# Nanobody substitutions against a Sporomusa flavin reductase family protein

The target was a flavin reductase family protein from Sporomusa, possibly a single domain of it.

Target sequence: MNKVKVPNRPFGPFPTILAGADVMGKPNYVTVGACGVVSLQPVLYISLKSTHYTTIGVKENGFFSVNIPSADMVQKTDYCGVVSGKTTDKSKLFTAFYDELGKAPMISECPMNMLCKVIQRHAYI

Starting nanobody, numbered sequentially along the chain: QVQLQESGGGLVQPGGSLRLSCAASGSTSSDYSFGWYRQTPGNQRELVATISSSGRTLYADSLKGRFTISRENAENTVYLQMNSLKPEDTAIYYCKYILRKKGEPPPIYWGQGTQVTVSS

Predicted starting complex, target first:
């Protein structure tokens, strides 16, 4: 079996998800390629840049959503990854729904949604 | 169009208590949740407590046992009872009001804020 050295980037088959949080009173979303399971308690992680508009909402509320898009959502999912909610209002791209306490916006069009409480944040940049 | 009126802020000594209130007017829906947030100088706004239409509550971990959120549905009003106040509780406190459930982006309303000052 032959091995090939690849570029120094963590690149592999990672699920692409839409992370959601309220920012400035509106639903906002960002496309995230870094999501995974930490433990079966359960704990998962997502990775957001400290400068992402969505990160403001995550810090403010202590919650975020993880929304698994279907294949027919590829254009909107790509759009959320290339534009910032700071310059573009993303609140109407999807039909938002909330739990009883209004923790974070979830996306009705997505086949799967997870509502997540922030338990720890690690800054790497 | 919903309007929020906050009251009850002010100056208090450490160890003291305050009761904040937030009254919503202009509302037409029955499915509302309320929240209290605060903003300390130099920091972004943070969650204090939320309460649902059914009475379920959530508190920020750092505030458990000192603050109590409650609501009066007949008056469309939410309260925050703040006990054992500390200087680090000094902040502008904001009321948040969320109207909608599943099916559309819910309108979210914020009050103008009320100052709470705990002088050491």
């Amino acid at each position: 079996m032959n091995k090939v050295k690849v570029p120094n980037r963590p690149f592999g088959p990672f699920p692409t998800i839409l992370a959601g949080a309220d920012v400035m009173g509106k639903p906002n979303y960002v496309t995230v390629g870094a999501c995974g399971v930490v433990s079966l308690q359960p704990v998962l992680y997502i990775s957001l840049k400290s400068t992402h508009y969505t990160t403001i909402g995550v810090k403010e509320n202590g919650f975020f959503s993880v929304n698994i898009p279907s294949a027919d959502m590829v254009q909107k999912t790509d759009y959320c990854g290339v534009v910032s909610g700071k310059t573009t209002d993303k609140s109407k791209l999807f039909t938002a729904f909330y739990d009883e306490l209004g923790k974070a916006p979830m996306i009705s069009e997505c086949p799967m949604n997870m509502l997540c409480k922030v338990i720890q944040r690690h800054a790497y940049i | 169009q919903v309007q929020l009126q906050e009251s009850g802020g002010g100056l208090v000594q450490p160890g003291g208590s305050l009761r904040l209130s937030c009254a919503a007017s202009g509302s037409t829906s029955s499915d509302y949740s309320f929240g209290w947030y605060r903003q300390t100088p130099g920091n972004q706004r943070e969650l204090v407590a939320t309460i649902s239409s059914s009475g379920r509550t959530l508190y920020a971990d750092s505030l458990k046992g000192r603050f109590t959120i409650s609501r009066e549905n007949a008056e469309n009003t939410v309260y925050l009872q703040m006990n054992s106040l500390k200087p680090e509780d000094t902040a502008i406190y904001y009321c948040k009001y969320i109207l909608r459930k599943k099916g559309e982006p819910p309108p979210i309303y914020w009050g103008q804020g009320t100052q709470v000052t705990v002088s050491s």

All structures and outcomes here were predicted by computer, and none was measured in an assay.

## S33G

S33G on the binder lowered predicted binding relative to the parent sequence, the best design so far and at this point the starting nanobody. S33, in CDR1, had only grazed the target's E100, L101 and G102, yet the glycine variant could not be placed confidently on the target. Such light contact hardly explains the loss, though glycine may have loosened the binder's backbone.

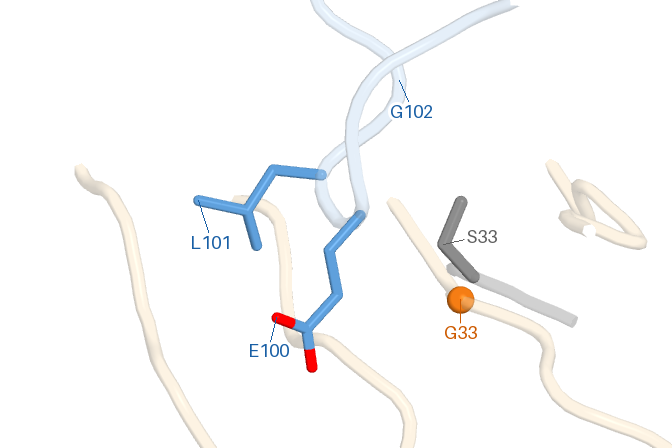
Binder S33G beside target E100, L101 and G102, with the old side chain in gray, the new one in orange and target residues in blue. Here and below, any dashes link polar atoms that lie close in one sampled model; the description keeps to bonds found in a majority of the models.

## S54N

Predicted binding fell after S54N. In the parent, this CDR2 serine hydrogen-bonded to the target's E100, while the variant gave no reliable complex. Asparagine can also donate a hydrogen bond, but its donor sits farther from the backbone and may not have suited the spacing.

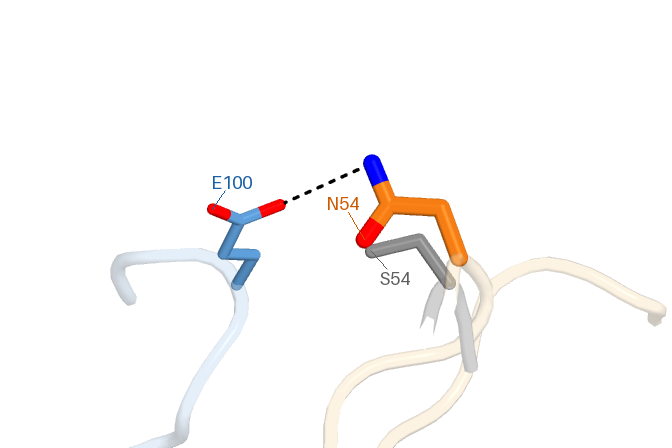
Binder S54N near target E100.

## S54D

According to the model, S54D probably weakened affinity sharply, and no convincing binding arrangement emerged. Aspartate is about the size of asparagine, but it cannot normally replace the serine's donated hydrogen bond, and it brings a negative charge toward the target's E100. Repulsion could explain why the penalty was heavier.

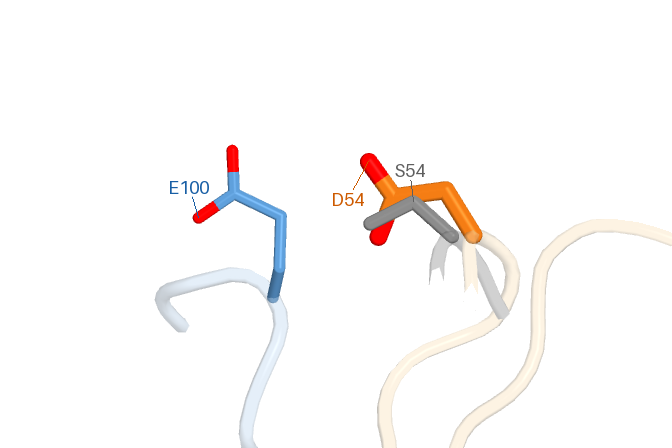
Binder S54D near target E100.

## R56E + I108Y

R56E + I108Y sent predicted binding far below the parent's and left the complex uncertain. The binder's R56, in CDR2, had packed against target E100 and formed a salt bridge with it, despite lying near the positively charged target K103. I108, in CDR3, had rested on target G25. Charge reversal beside E100 is a plausible cause, but the bulkier tyrosine could also have contributed.

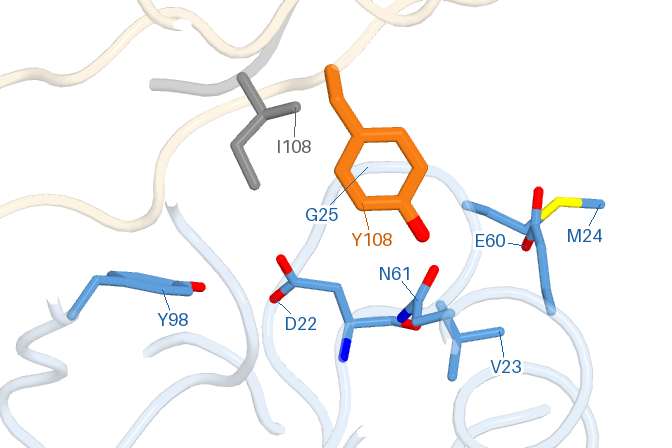
Binder I108Y amid target D22, V23, M24, G25, E60, N61 and Y98.

## S52N

Modelled binding dropped steeply after S52N, with no dependable placement of the nanobody. S52, another CDR2 serine, had both hydrogen-bonded to and packed against the target's E100. Since asparagine is also polar, the result suggests that a hydrogen-bonding group was not enough and that size or geometry mattered.

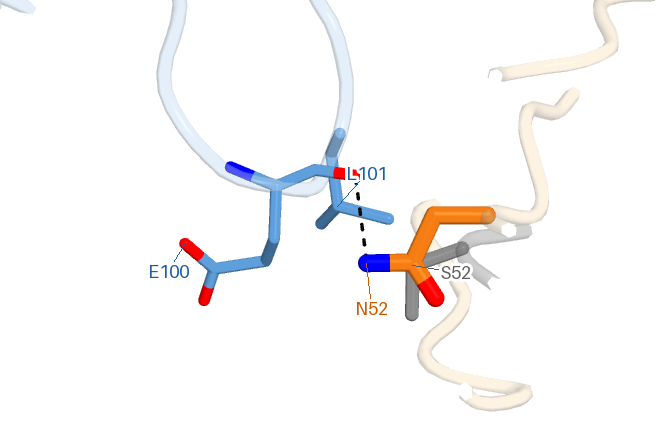
Binder S52N beside target E100 and L101.

## R56N

The model indicated that R56N probably reduced affinity, and it could not settle on a complex. This time the binder's arginine was replaced alone. Asparagine is shorter and neutral, so it cannot form the salt bridge to target E100. That interaction was apparently worth more than any relief from removing a positive charge near target K103.

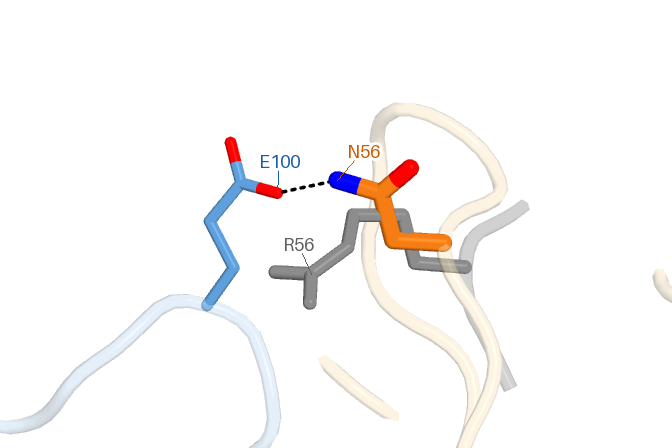
Binder R56N near target E100.

## S52W

S52W put predicted binding far below that of the parent sequence. The binder's small hydroxyl, previously close against target E100, gave way to a large indole ring, and no trustworthy bound structure resulted. As with asparagine here, crowding or a misplaced hydrogen-bond donor could be responsible.

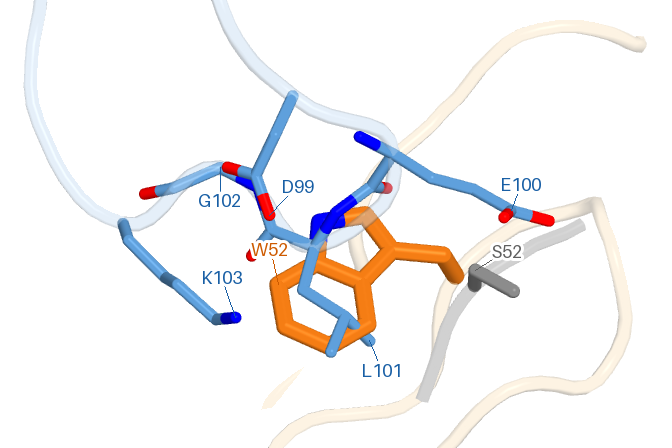
Binder S52W, with the variant overlaid on the earlier design's pose, beside target D99, E100, L101, G102 and K103.

## R56H

Expected binding was greatly reduced after R56H, and the nanobody's position became uncertain. Histidine is shorter than arginine and mostly uncharged at neutral pH, making it a poor salt-bridge partner for target E100. The variants so far suggested that binder position 56 needed reach and positive charge, though the contacts do not explain why histidine fared worse than asparagine.

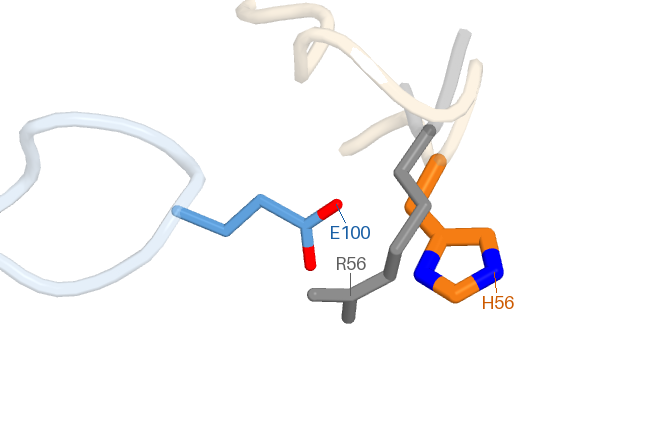
Binder R56H near target E100.

## I98L

By the model's estimate, I98L probably raised affinity. The binder's I98, in CDR3, had packed on target G102, and leucine kept that contact while adding one with the target's Y98. The two side chains are equal in size, but leucine branches one carbon farther out, which may have let it meet the tyrosine more closely. This variant became the parent sequence.

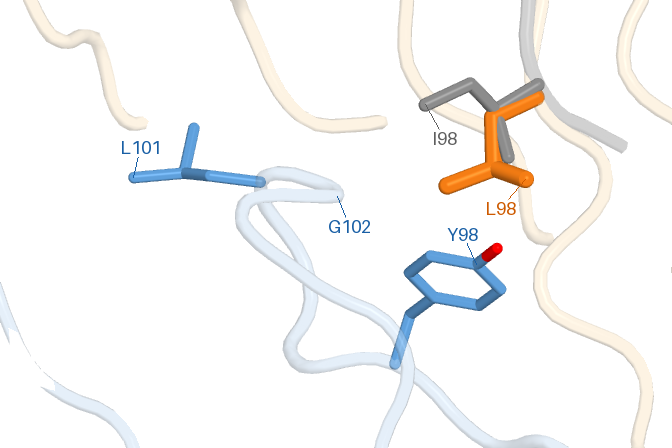
Binder I98L beside target Y98, L101 and G102.

## R100W

R100W lowered predicted binding compared with the new parent. The binder's R100, in CDR3, had hydrogen-bonded to the backbone of target D99 and packed on D99 and E100. Tryptophan instead packed on target Y98 and hydrogen-bonded to its backbone, while the binder's R56 lost its packing on E100. The new aromatic contact apparently did not compensate for weaker engagement of the two acidic residues, which arginine's charge would suit.

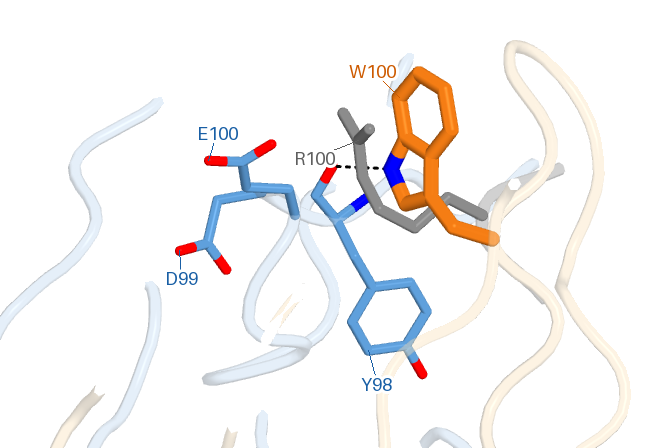
Binder R100W beside target Y98, D99 and E100.

## I51W + R100M

Computed binding declined severely after I51W + R100M, and no credible complex was found. The binder's I51, in CDR2, had only brushed target L101, and a tryptophan there may have been hard to accommodate. Methionine at binder position 100 retained much of arginine's length but lacked its charge and side-chain donors near target D99 and E100. Either substitution, or both, could have caused the loss.

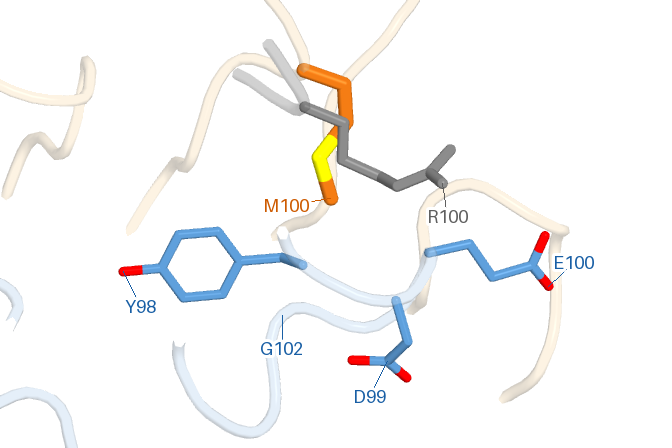
Binder R100M, with the variant overlaid on the earlier design's pose, beside target Y98, D99, E100 and G102.

## P105S

The model suggested that P105S probably strengthened binding. The binder's proline, in CDR3, had packed on target K92, whereas serine packed on target A96 and hydrogen-bonded to its backbone. Proline has no hydrogen-bond donor and restricts the chain, so replacing it may have let the loop settle against this part of the target. P105S was carried forward with I98L.

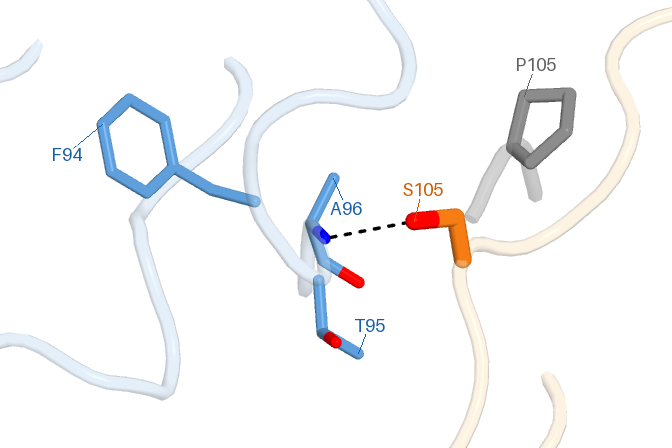
Binder P105S, with the old binder overlaid on the new pose, beside target F94, T95 and A96.

## L58R + E104Y

L58R + E104Y weakened predicted binding relative to the parent. The binder's L58, in CDR2, had packed on target F63 and K103. Arginine kept F63 but traded K103 for target K117, bringing two positive charges close together. In CDR3, E104 had scarcely reached target T95 and A96, while tyrosine packed on target K92, F94 and T95. Repulsion at K117 may have outweighed that added packing, but neither substitution was tested alone.

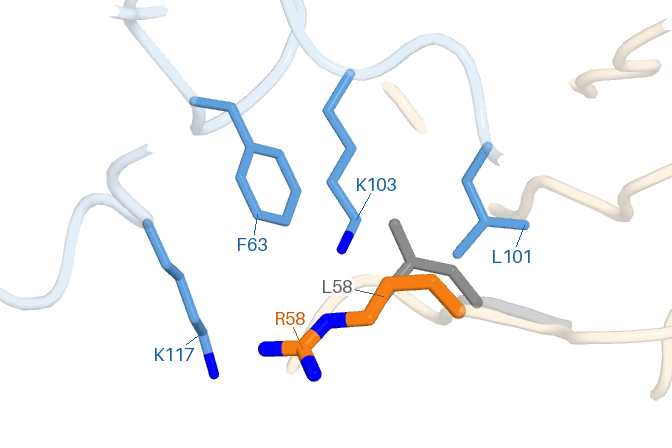
Binder L58R among target F63, L101, K103 and K117.

## E104Q

Predicted binding fell sharply after E104Q, although glutamine, like glutamate, only skimmed target T95 and A96. Elsewhere, the binder's S33 lost its packing on target L101, and framework residue Q44 lost a hydrogen bond to the backbone of target I56. Binder S52 regained a hydrogen bond to target E100. Removing the charge may have shifted the whole nanobody, but the local contacts do not account for so large a drop.

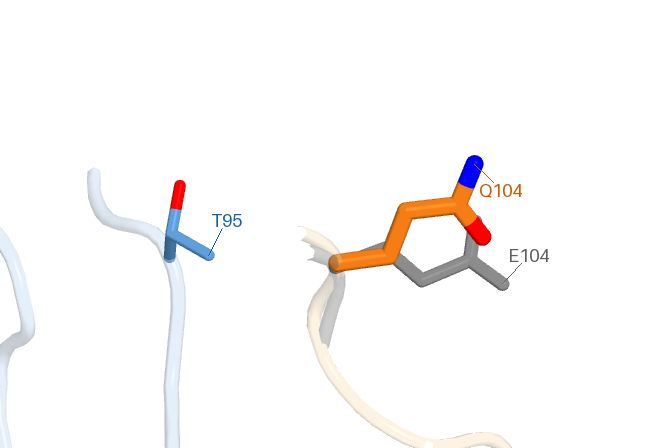
Binder E104Q near target T95.

## L98S

In the model, L98S probably cost a great deal of affinity, and the bound arrangement was no longer reliable. In this parent, the binder's L98 packed on the target's Y98. Serine is small and polar and offers little surface to an aromatic residue. Together with the earlier gain over isoleucine, this suggests that the position called for a hydrophobic side chain of the right shape.

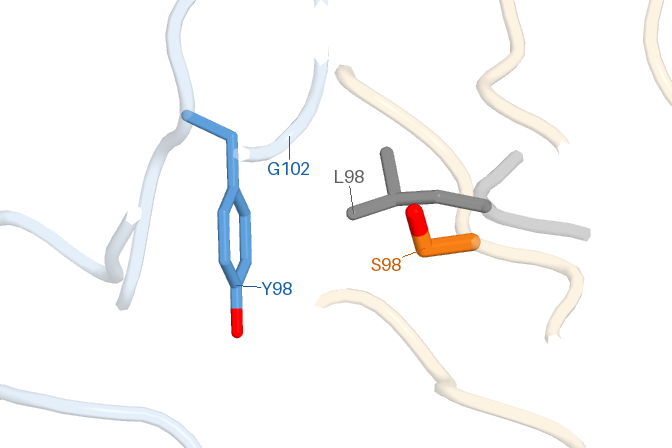
Binder L98S near target Y98 and G102.

## S33V + R56K

S33V + R56K raised predicted binding above the parent's. At binder position 33, valine packed on target L101 as serine had, but with a nonpolar surface better matched to leucine. At position 56, lysine preserved both the packing and the salt bridge with target E100. Binder S52 also gained a hydrogen bond to E100, while binder R100 stopped packing on it. The improvement cannot be assigned to either substitution alone, and both entered the parent sequence.

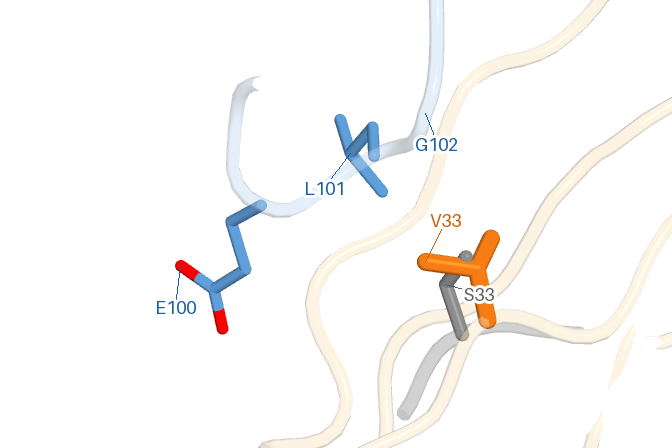
Binder S33V beside target E100, L101 and G102.

## S52L

Modelled binding was much weaker after S52L, with no well-defined complex. Leucine removed the binder hydroxyl that hydrogen-bonded to target E100 and put nonpolar bulk in its place. Polar, aromatic and aliphatic replacements had now all brought large predicted losses here. All were bigger than serine, which is consistent with a tight space beside E100.

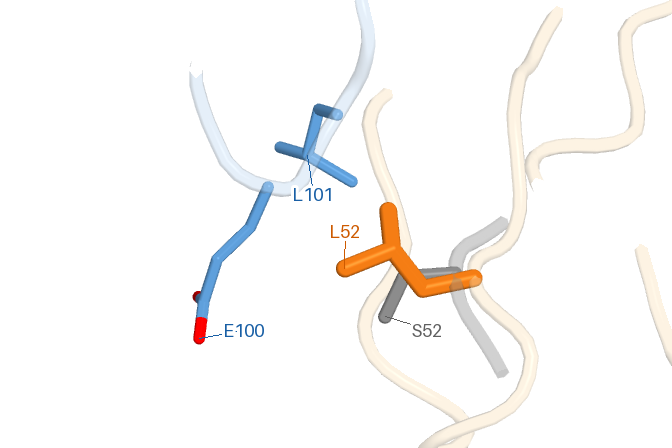
Binder S52L beside target E100 and L101.

## S105Y

According to the model, S105Y probably left affinity about the same. The binder's serine had packed on target A96 and hydrogen-bonded to its backbone, whereas tyrosine hydrogen-bonded to target S91 and packed on S91 and K92.

Other contacts shifted too. Binder L58, R100 and P107 gained packing on target L101, E100 and P27, respectively, while binder P106 lost target Y98 and binder W110 lost target G25. The gains and losses seem to have balanced, and the parent kept its serine.

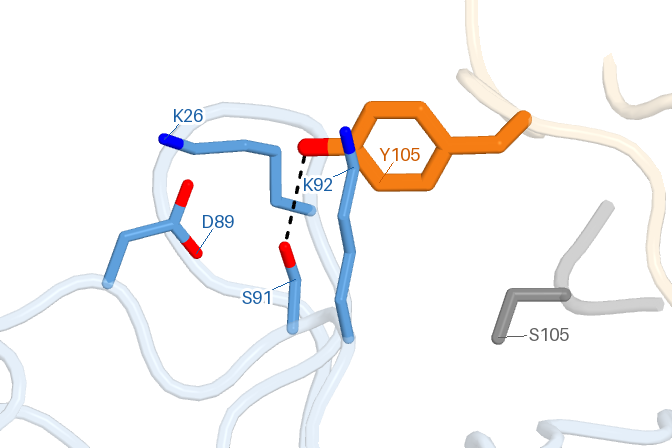
Binder S105Y, with the old binder overlaid on the new pose, near target K26, D89, S91 and K92.

## The final design

The best design carried S33V + R56K + I98L + P105S. Its predicted binding was far better than the starting nanobody's, and its interface was modelled with confidence.

Final sequence: QVQLQESGGGLVQPGGSLRLSCAASGSTSSDYVFGWYRQTPGNQRELVATISSSGKTLYADSLKGRFTISRENAENTVYLQMNSLKPEDTAIYYCKYLLRKKGESPPIYWGQGTQVTVSS

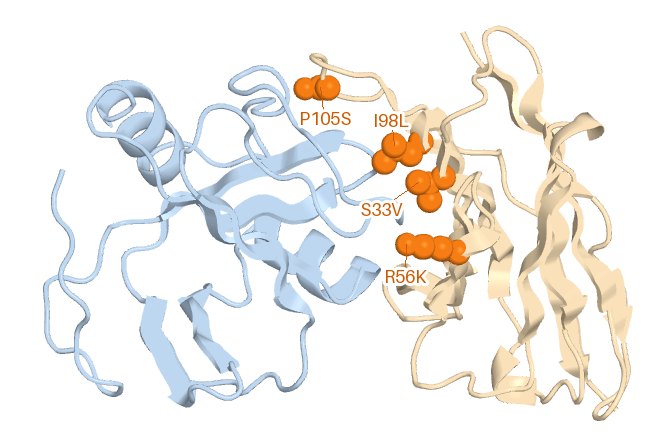
The whole final complex, with the target in pale blue, the binder in pale orange and side chains that differ from the start as orange spheres.

## What the predictions favor against this target

The predictions favor surrounding the target's E100 with small hydrogen-bond donors and a long, positively charged side chain. On the binder, that means serines at 52 and 54 and lysine or arginine at 56. They disfavor larger residues at either serine, short neutral residues at 56, and negative charge directed at E100.

Nearby, they favor hydrophobic packing, with binder L98 against target Y98 and binder L58 against target F63 and K103. Binder V33 against target L101 fits this pattern, although it was only tested together with K56. Glycine at 33 and serine at 98 are best avoided, as, more tentatively, is a positive charge at 58 facing target K117.

Elsewhere in CDR3, the predictions favor keeping R100, which ended up hydrogen-bonded to the backbone of target Y98, and E104, whose importance the contacts did not explain. Binder position 105 accepted either serine or tyrosine, each donating or accepting a hydrogen bond at a different place on the target. Binder P106 packed on target A96 and Y98, and binder I108 and W110 on target G25.

The nanobody's framework supplied the rest of the modelled interface. Its Y37, R45 and L47 engaged target E60 and N61, including a salt bridge from R45 to E60. Binder Q44 met target I56 and K59, and binder D61 paired with target K117. These positions were never varied, so their contacts are a sensible starting point, but their tolerance for substitution remains unknown.